The target is coiled-coil-helix-coiled-coil-helix domain-containing protein 7, from an arthropod: MSVTRESLRNSKELENNPCLKEQKLSFKCLDHNAYDAEKCEVFFQNYKNCKDFWSKVQKDRRRAGKTPLLPPLSERDAIKAEYMKTKPNQ

The starting binder is a nanobody: QVQLQESGGGLVQAGGSLRLSCAVSGSRIILIERDWYRQAPGKQRELVASLDLFYRADYADSVKGRFTITRDNAKNTVYLQMNSLKPEDTAVYYCHAEAFFVFTGFSFYMYWGQGTQVTVSS

The predicted pose of the binder on its target:
Amino acid sequence: MSVTRESLRNSKELENNPCLKEQKLSFKCLDHNAYDAEKCEVFFQNYKNCKDFWSKVQKDRRRAGKTPLLPPLSERDAIKAEYMKTKPNQ
Amino acid sequence: QVQLQESGGGLVQAGGSLRLSCAVSGSRIILIERDWYRQAPGKQRELVASLDLFYRADYADSVKGRFTITRDNAKNTVYLQMNSLKPEDTAVYYCHAEAFFVFTGFSFYMYWGQGTQVTVSS
Repeated sequence: MSVTRESLRNSKELENNPCLKEQKLSFKCLDHNAYDAEKCEVFFQNYKNCKDFWSKVQKDRRRAGKTPLLPPLSERDAIKAEYMKTKPNQ
Repeated sequence: QVQLQESGGGLVQAGGSLRLSCAVSGSRIILIERDWYRQAPGKQRELVASLDLFYRADYADSVKGRFTITRDNAKNTVYLQMNSLKPEDTAVYYCHAEAFFVFTGFSFYMYWGQGTQVTVSS
């Protein structure tokens, strides 16, 4: 199976946007509800929380002199899991 | 806490039918994905059927037209109707779900059932 130019661009988008899933869920909700944003507030808040989380991670890495500022895909699950251990699920 | 419990497996002759059920327990969650996977001896676990956030179904090519994934909102239960069963369908079938909890953050959680055996004899 050959890889298209669009498929390659989408793979790059996933690498560079740690909140792509949350963003796509927000768009899915809008598409399903004829763009009535009020019906999708829980998904918007989820996306915002994701963006805030990774913004903080990048800020902390900048202060620590770490590169790249956005962690590689392979490290992201572990970083997210460590953060969630210190934040109660309620 | 979310828990998934499968039922409905068993022994059936080729050409027969089974209906698997997956009871989903938990509160204050949004289910964004509901899946059935299967794993035959010596093979990797494979996705069989999925039902997304808005109940749009997708199927593995090997089961299209024979299997149907559905849900019952009142019972919080996901079903897999399996028709025209073949010996190749013999496997442990697993319920799988992805969810997030409202107002507690953004993290996604994945849940697996314990599995139910389906055996199709020729």

The site is largely helical. The binder's CDR1 and CDR2 loops meet target L25, K28, C29, H32 and F43, while CDR3 stretches from target K21 across V42 and F53 to M84 and Q90. Residues are numbered sequentially along each chain. Every structure and binding outcome here is a computational prediction, not a measurement. Each variant adds substitutions to the baseline, the best binder up to that point.

Problem: Would you expect I30->W in CDR1 and E98->W in CDR3 to loosen the binder's hold on the target?

Solution: Yes, the predicted hold loosens. In the baseline, I30 rests against target F43 and E98 forms a salt bridge with target K21. Tryptophan is bulkier than either and cannot supply the negative charge. The variant has no reliable pose, so its contacts cannot be read.

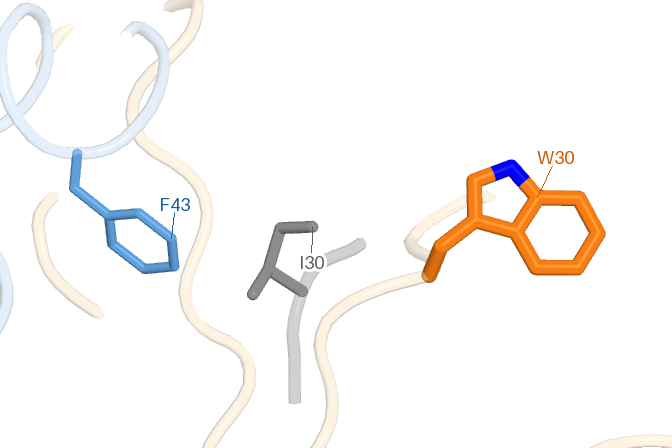
I30->W on the baseline pose beside target F43, with the old side chain gray, the new one orange and target residues blue. These views use one predicted model apiece and draw its polar contacts as dashes; the discussion ignores those that don't recur across predictions.

Problem: Would a variant with T104->S and F108->L, both in CDR3, be preferred over the baseline?

Solution: No, the baseline is predicted to bind better. Its T104 touches target Q90, and its F108 lies against target K21, E22 and L25. Both substitutions trim nonpolar surface, which may matter, but the variant's placement is too uncertain to tell.

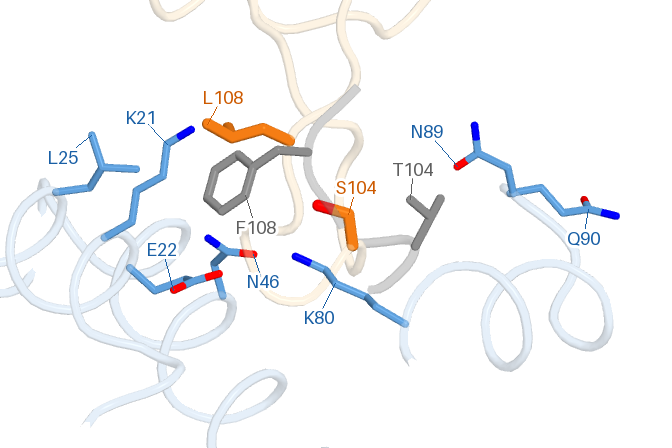
T104->S and F108->L overlaid on the baseline pose, with target K21, E22, L25 and Q90.

Problem: Predict the effect on complex formation of R56->D in CDR2 and M110->D in CDR3.

Solution: Complex formation is predicted to be favoured, and this variant becomes the baseline. R56 only grazes target H32, whereas D56 forms a salt bridge with target K28. Reversing the charge plausibly turns repulsion near that lysine into attraction. Binder position 110 makes no lasting contact before or after, though its contribution cannot be separated out.

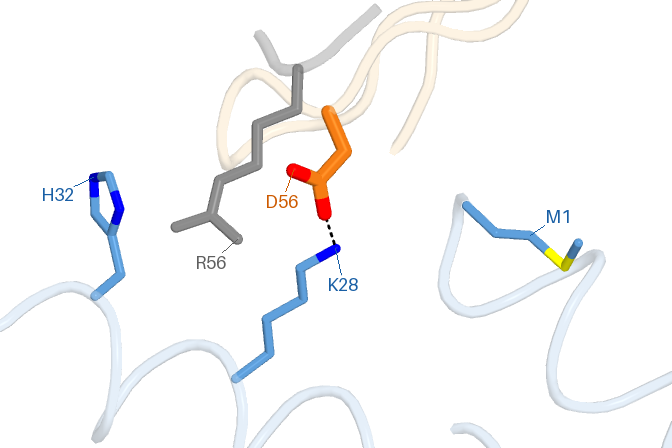
R56->D with target M1, K28 and H32.

Problem: Does the binder bind better with D52->Y in CDR2 and F106->M in CDR3?

Solution: No, predicted binding is worse. Binder position 52 trades its salt bridge to target K28 for packing against L25. F106 sits among target N49, C50, F53 and K80, while methionine reaches F53 and M84. The pose moves and binder D56 also loses its bridge. New contacts from binder I30 to target V42 and binder Y55 to target K28 apparently do not compensate.

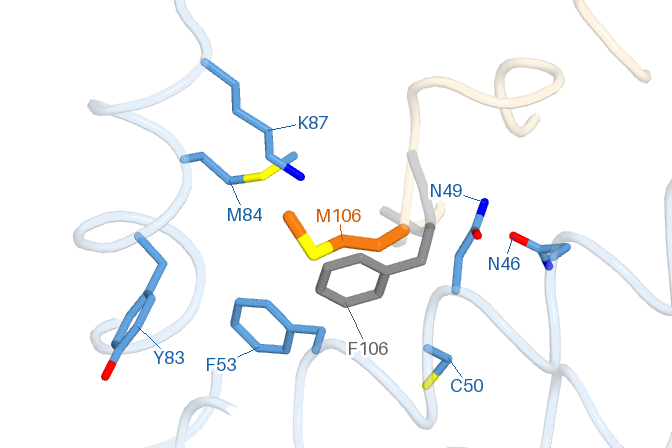
F106->M with target N49, C50, F53 and M84.

Problem: Would you expect D35->Y in CDR1 and F54->Y in CDR2 to loosen the hold?

Solution: Yes, the modelled hold is far looser. D35 only brushes target R5, but F54 nestles against target K28, C29 and H32. An added hydroxyl might fit poorly there, or the lost acid might matter. With no dependable pose, neither explanation can be singled out.

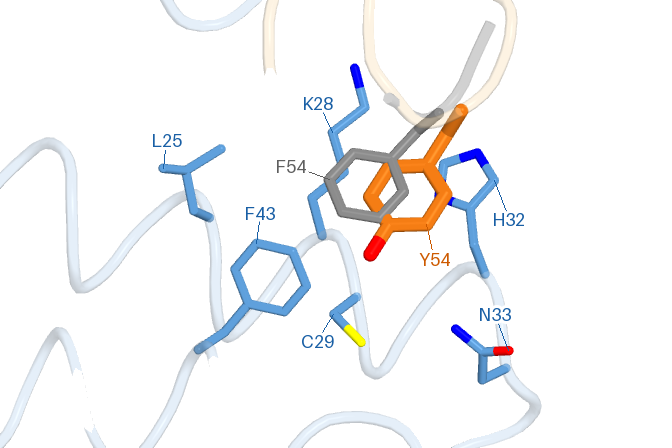
F54->Y with target K28, C29 and H32.

Problem: Would a variant with F106->G and F108->L in CDR3 be preferred over the baseline?

Solution: No, the baseline is predicted to bind far better. Glycine removes the ring that meets target N49, C50, F53 and K80 and makes the loop more flexible. Leucine replaces the ring lying on target K21, E22 and L25. The variant finds no convincing pose.

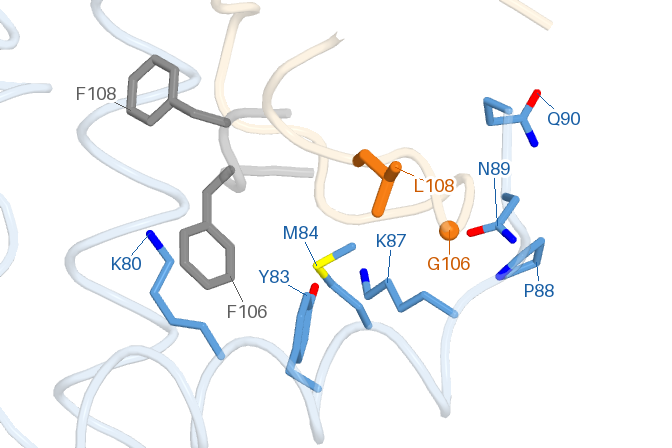
F106->G and F108->L overlaid on the baseline pose, with target K80, Y83 and M84.

Problem: Predict the effect on complex formation of D56->N in CDR2 and F101->W in CDR3.

Solution: Complex formation is predicted to be disfavoured. Asparagine keeps aspartate's shape without its charge, and the salt bridge to target K28 disappears. W101 also loses the contact F101 makes with target Q90. Binder I30 picks up target V42, apparently too little to offset these losses.

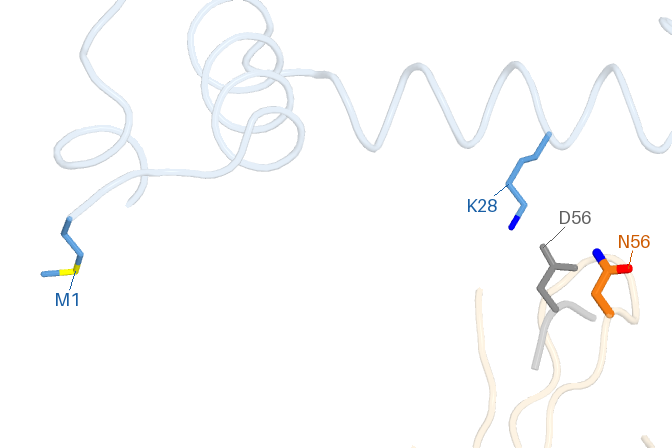
D56->N with target M1 and K28.

Problem: Does the binder bind better with F106->S and F108->L in CDR3?

Solution: No, computed binding is worse. Small, polar serine gives up the ring's packing and merely skims target N46 and M84. In a shifted pose, L108 keeps target K21 and E22, loses L25 and adds a backbone hydrogen bond to K80. The larger loss appears to be at binder position 106.

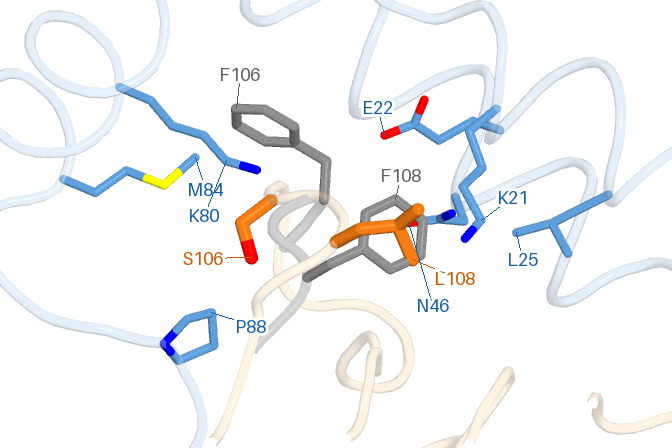
F106->S and F108->L with target K21, E22, N46, K80 and M84.

Problem: Would you expect Y55->R in CDR2 and G105->K in CDR3 to loosen the hold?

Solution: Yes, the hold is predicted to loosen. Binder position 55 has no persistent contact either way. G105 makes a backbone hydrogen bond to target N49, whereas lysine only grazes N49 and F53. Binder T104 takes over that bond, and binder F106 leaves target N49 and C50 and gains M84. A long side chain in place of glycine may disturb the loop's seating.

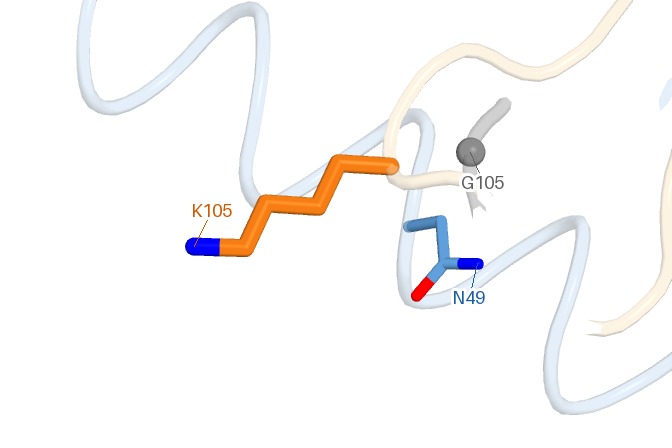
G105->K with target N49.

Problem: Would a variant with D56->I in CDR2 and F101->W in CDR3 be preferred over the baseline?

Solution: No, the baseline is expected to bind better. Isoleucine cannot pair with target K28, and W101 exchanges target Q90 for a glancing touch on K87. Binder I30 again gains target V42. The result suggests that binder position 56 needs its charge, but both neutral replacements come with F101->W, which may share the cost.

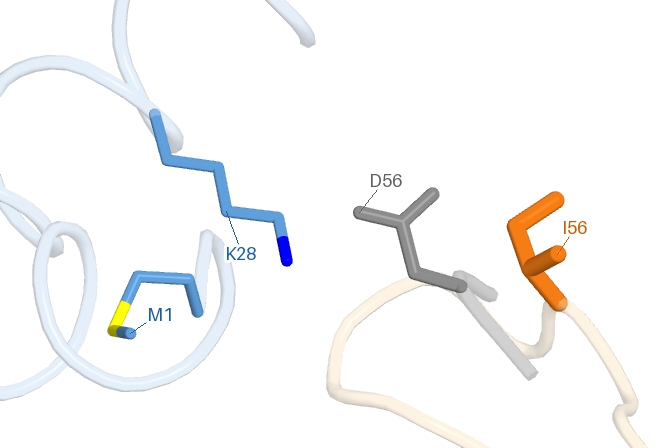
D56->I with target M1 and K28.

Problem: Predict the effect on complex formation of E98->D and T104->P in CDR3.

Solution: Complex formation is predicted to be favoured, making this the new baseline. E98 bridges to target K21 and hydrogen bonds to T4, while the shorter D98 bridges to both R5 and K21. P104 gives up faint contacts with target K87 and Q90 but may stiffen the loop, so either substitution could be helping.

The pose shifts. Binder I32 gains target K21, binder E33 gains target R5, and binder F101 makes a backbone hydrogen bond to target N46. Binder I30 leaves target F43, and binder F106 leaves target N49 and C50.

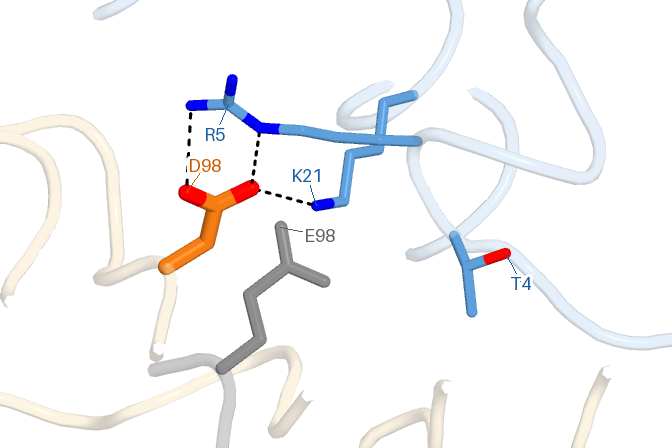
E98->D with target T4, R5 and K21.

Problem: Does the binder bind better with D58->N in CDR2 and S107->L in CDR3?

Solution: No, predicted binding is far worse. D58 hydrogen bonds to target S2 and T4, and S107 just reaches target M84. The amide may be a poorer acceptor than the carboxylate, while leucine adds bulk. No trustworthy pose emerges to distinguish their effects.

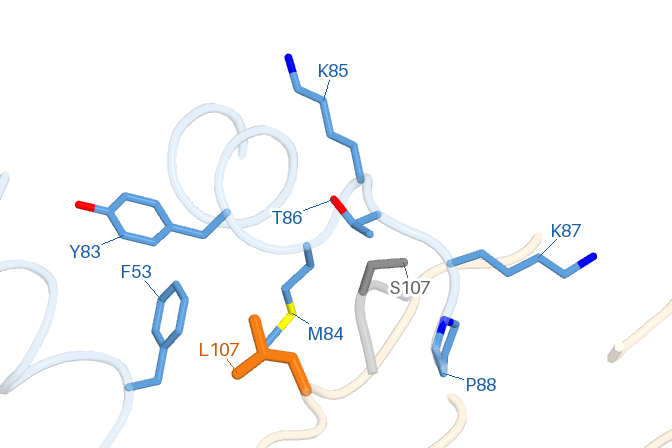
S107->L overlaid on the baseline pose, with target F53, Y83 and M84.

Problem: Would you expect D58->N in CDR2 and F108->L in CDR3 to loosen the hold?

Solution: Yes, the predicted hold is much looser, again without a reliable pose. In this baseline, F108 has only a light contact with target M84, so it seems to have little to lose. Suspicion falls on the shared D58->N and the hydrogen bonds to target S2 and T4, although that substitution is never tested alone.

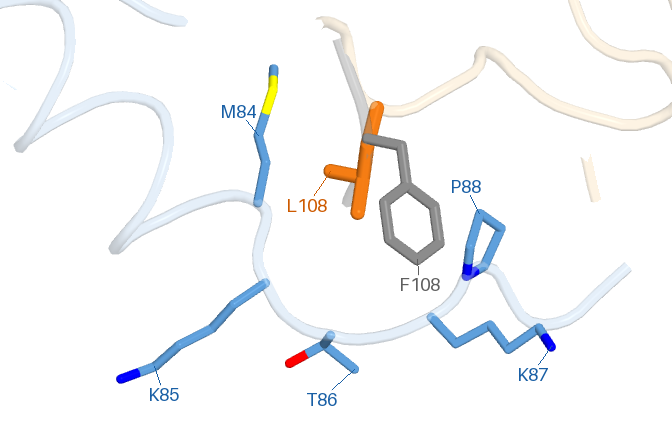
F108->L overlaid on the baseline pose, with target M84 through P88.

Problem: Would a variant with R34->E in CDR1 and F106->Y in CDR3 be preferred over the baseline?

Solution: No, the baseline is predicted to bind far better. Binder position 34 stays out of regular contact. F106 skims target M84 and T86, whereas tyrosine packs against E22, N49, C50 and F53, hydrogen bonds to E22 and makes a backbone bond to K87. However, the pose moves, parting binder E33 from target R5 and framework L47 from target E6. The local gain may come at the expense of the grip on the target's N-terminus.

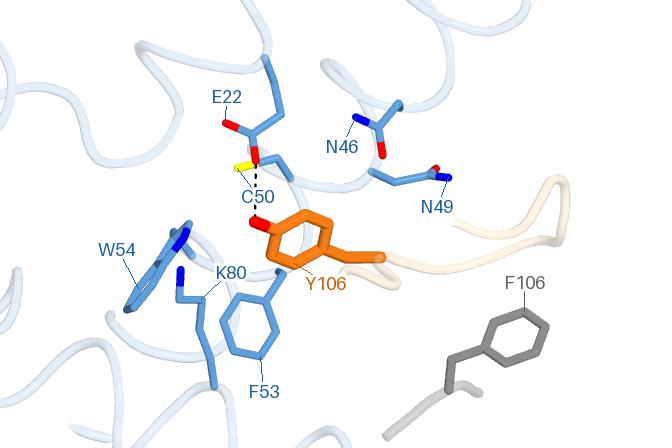
F106->Y with target E22, N49, C50 and F53, the old binder overlaid on the new pose.

Problem: Predict the effect on complex formation of R28->Q in CDR1 and Y109->V in CDR3.

Solution: Complex formation is predicted to be disfavoured. Neither residue at binder position 28 engages the target consistently. Y109 lies against target K80 and M84, and valine, probably too short, loses both. Binder D98 also stops packing against target R5.

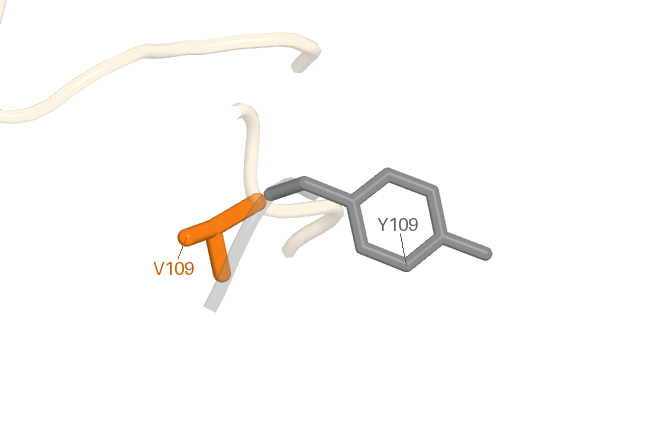
Y109->V with the old binder overlaid on the new pose and no target residue near enough to draw.

Problem: Does the binder bind better with D52->H and D58->T in CDR2?

Solution: No, modelled binding is far worse. D52 bridges to target K28 and hydrogen bonds to the backbone of target V3, while D58 bonds to target S2 and T4. Removing both carboxylates probably undoes this polar network, though the variant's pose is too uncertain to confirm it.

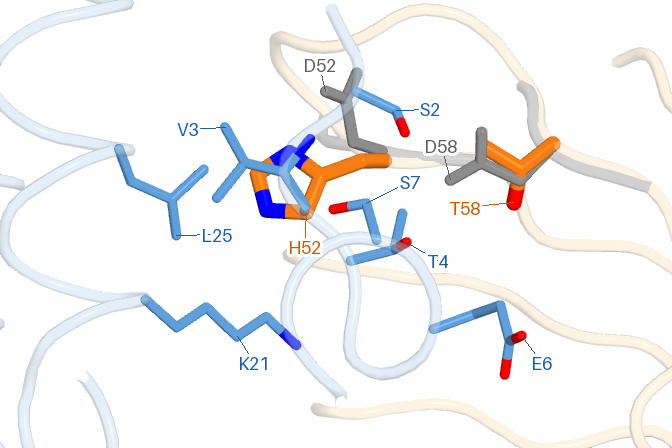
D52->H and D58->T overlaid on the baseline pose, with target S2, V3 and T4.

Problem: Would you expect D98->M and F106->Y in CDR3 to loosen the hold?

Solution: Yes, the hold is predicted to loosen greatly, and no credible pose is found. Methionine cannot replace the salt bridges from D98 to target R5 and K21. F106 has only marginal contacts with target M84 and T86, but F106->Y also appears in an earlier large loss, so both substitutions are suspect.

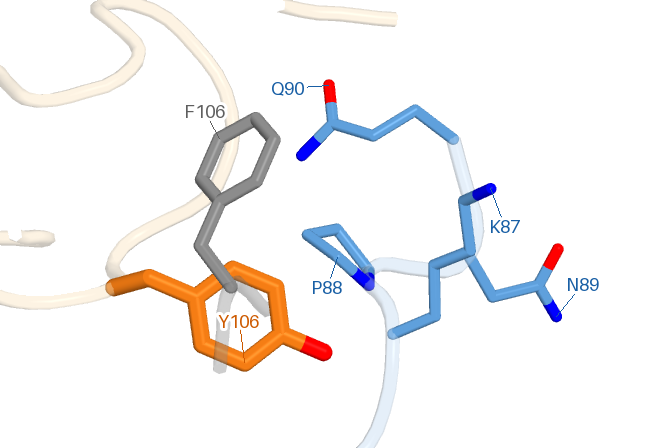
F106->Y overlaid on the baseline pose, with target K87 through Q90.

Problem: Would a variant with F106->V and Y109->M in CDR3 be preferred over the baseline?

Solution: No, the baseline is computed to bind better. V106 remains peripheral, brushing target Y83 and M84. M109 keeps target M84 but loses K80, and binder D98 again loses its packing against target R5. As with valine at binder position 109, this suggests that a broad ring covers the patch better.

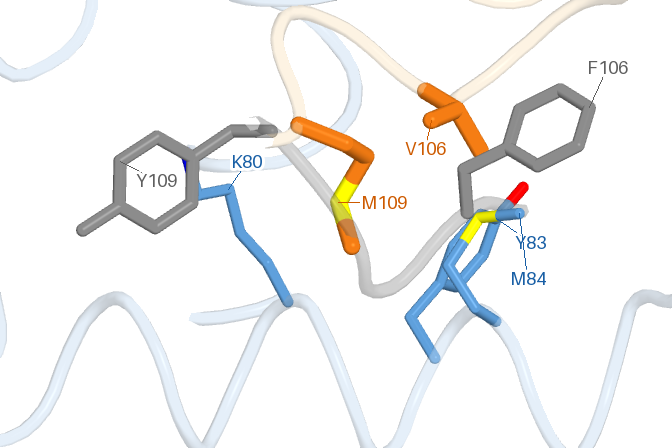
F106->V and Y109->M with target K80, Y83 and M84, the old binder overlaid on the new pose.

Problem: Predict the effect on complex formation of S107->L and F108->L in CDR3.

Solution: Complex formation is predicted to be strongly favoured, and the variant becomes the baseline. Both old residues only graze target M84. In a new pose, L107 settles among target N49, F53, K80 and Y83, much where binder F106 once sat. L108 rests against target K21 and E22 and makes a backbone hydrogen bond to K80.

Binder F103, G105 and F106 gain target K87, Y83 and V42 respectively. Lost are the contacts of binder I32 with target K21, binder F54 with target F43, and binder F101 with target N46. Each leucine appears earlier in losing variants, so the two may work together to reseat the loop, or their earlier partners may have masked a benefit.

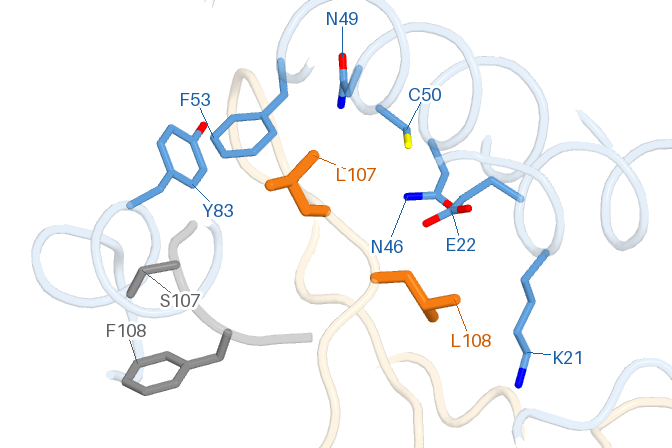
S107->L and F108->L with target K21, E22, N49, F53 and Y83, the old binder overlaid on the new pose.

This variant is the best overall, with a confidently modelled interface and far better predicted binding than the start. It carries R56->D, E98->D, T104->P, S107->L, F108->L and M110->D: QVQLQESGGGLVQAGGSLRLSCAVSGSRIILIERDWYRQAPGKQRELVASLDLFYDADYADSVKGRFTITRDNAKNTVYLQMNSLKPEDTAVYYCHADAFFVFPGFLLYDYWGQGTQVTVSS

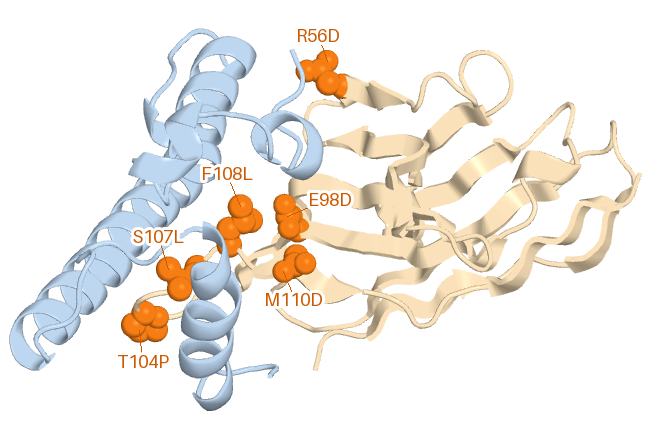
The whole final complex, with the target pale blue, the binder pale orange and side chains that differ from the start as orange spheres.

For this target, the predictions favour acids facing its basic residues. Binder D52 and D56 pair with target K28, binder E33 and D98 with target K21, and binder D98 and D110 with target R5.

They also favour nonpolar side chains along the helices. Binder I32, L53 and F100 gather around target F43, and binder F54 covers target K28, C29 and H32. In CDR3, leucine suits position 107 beside target F53 and Y83, and position 108 beside target K21 and E22. Phenylalanine suits binder position 106, now against target V42, Q45 and N46, and tyrosine suits position 109 over target K80, A81 and M84.

The predictions argue against removing the acids at binder positions 52, 56, 58 and 98, replacing F106, shrinking Y109 or putting lysine at 105. These cautions all come from paired substitutions, and D58 is not among the final contacts. Because CDR3 can reseat itself, a substitution is best judged together with its neighbours and the whole predicted pose.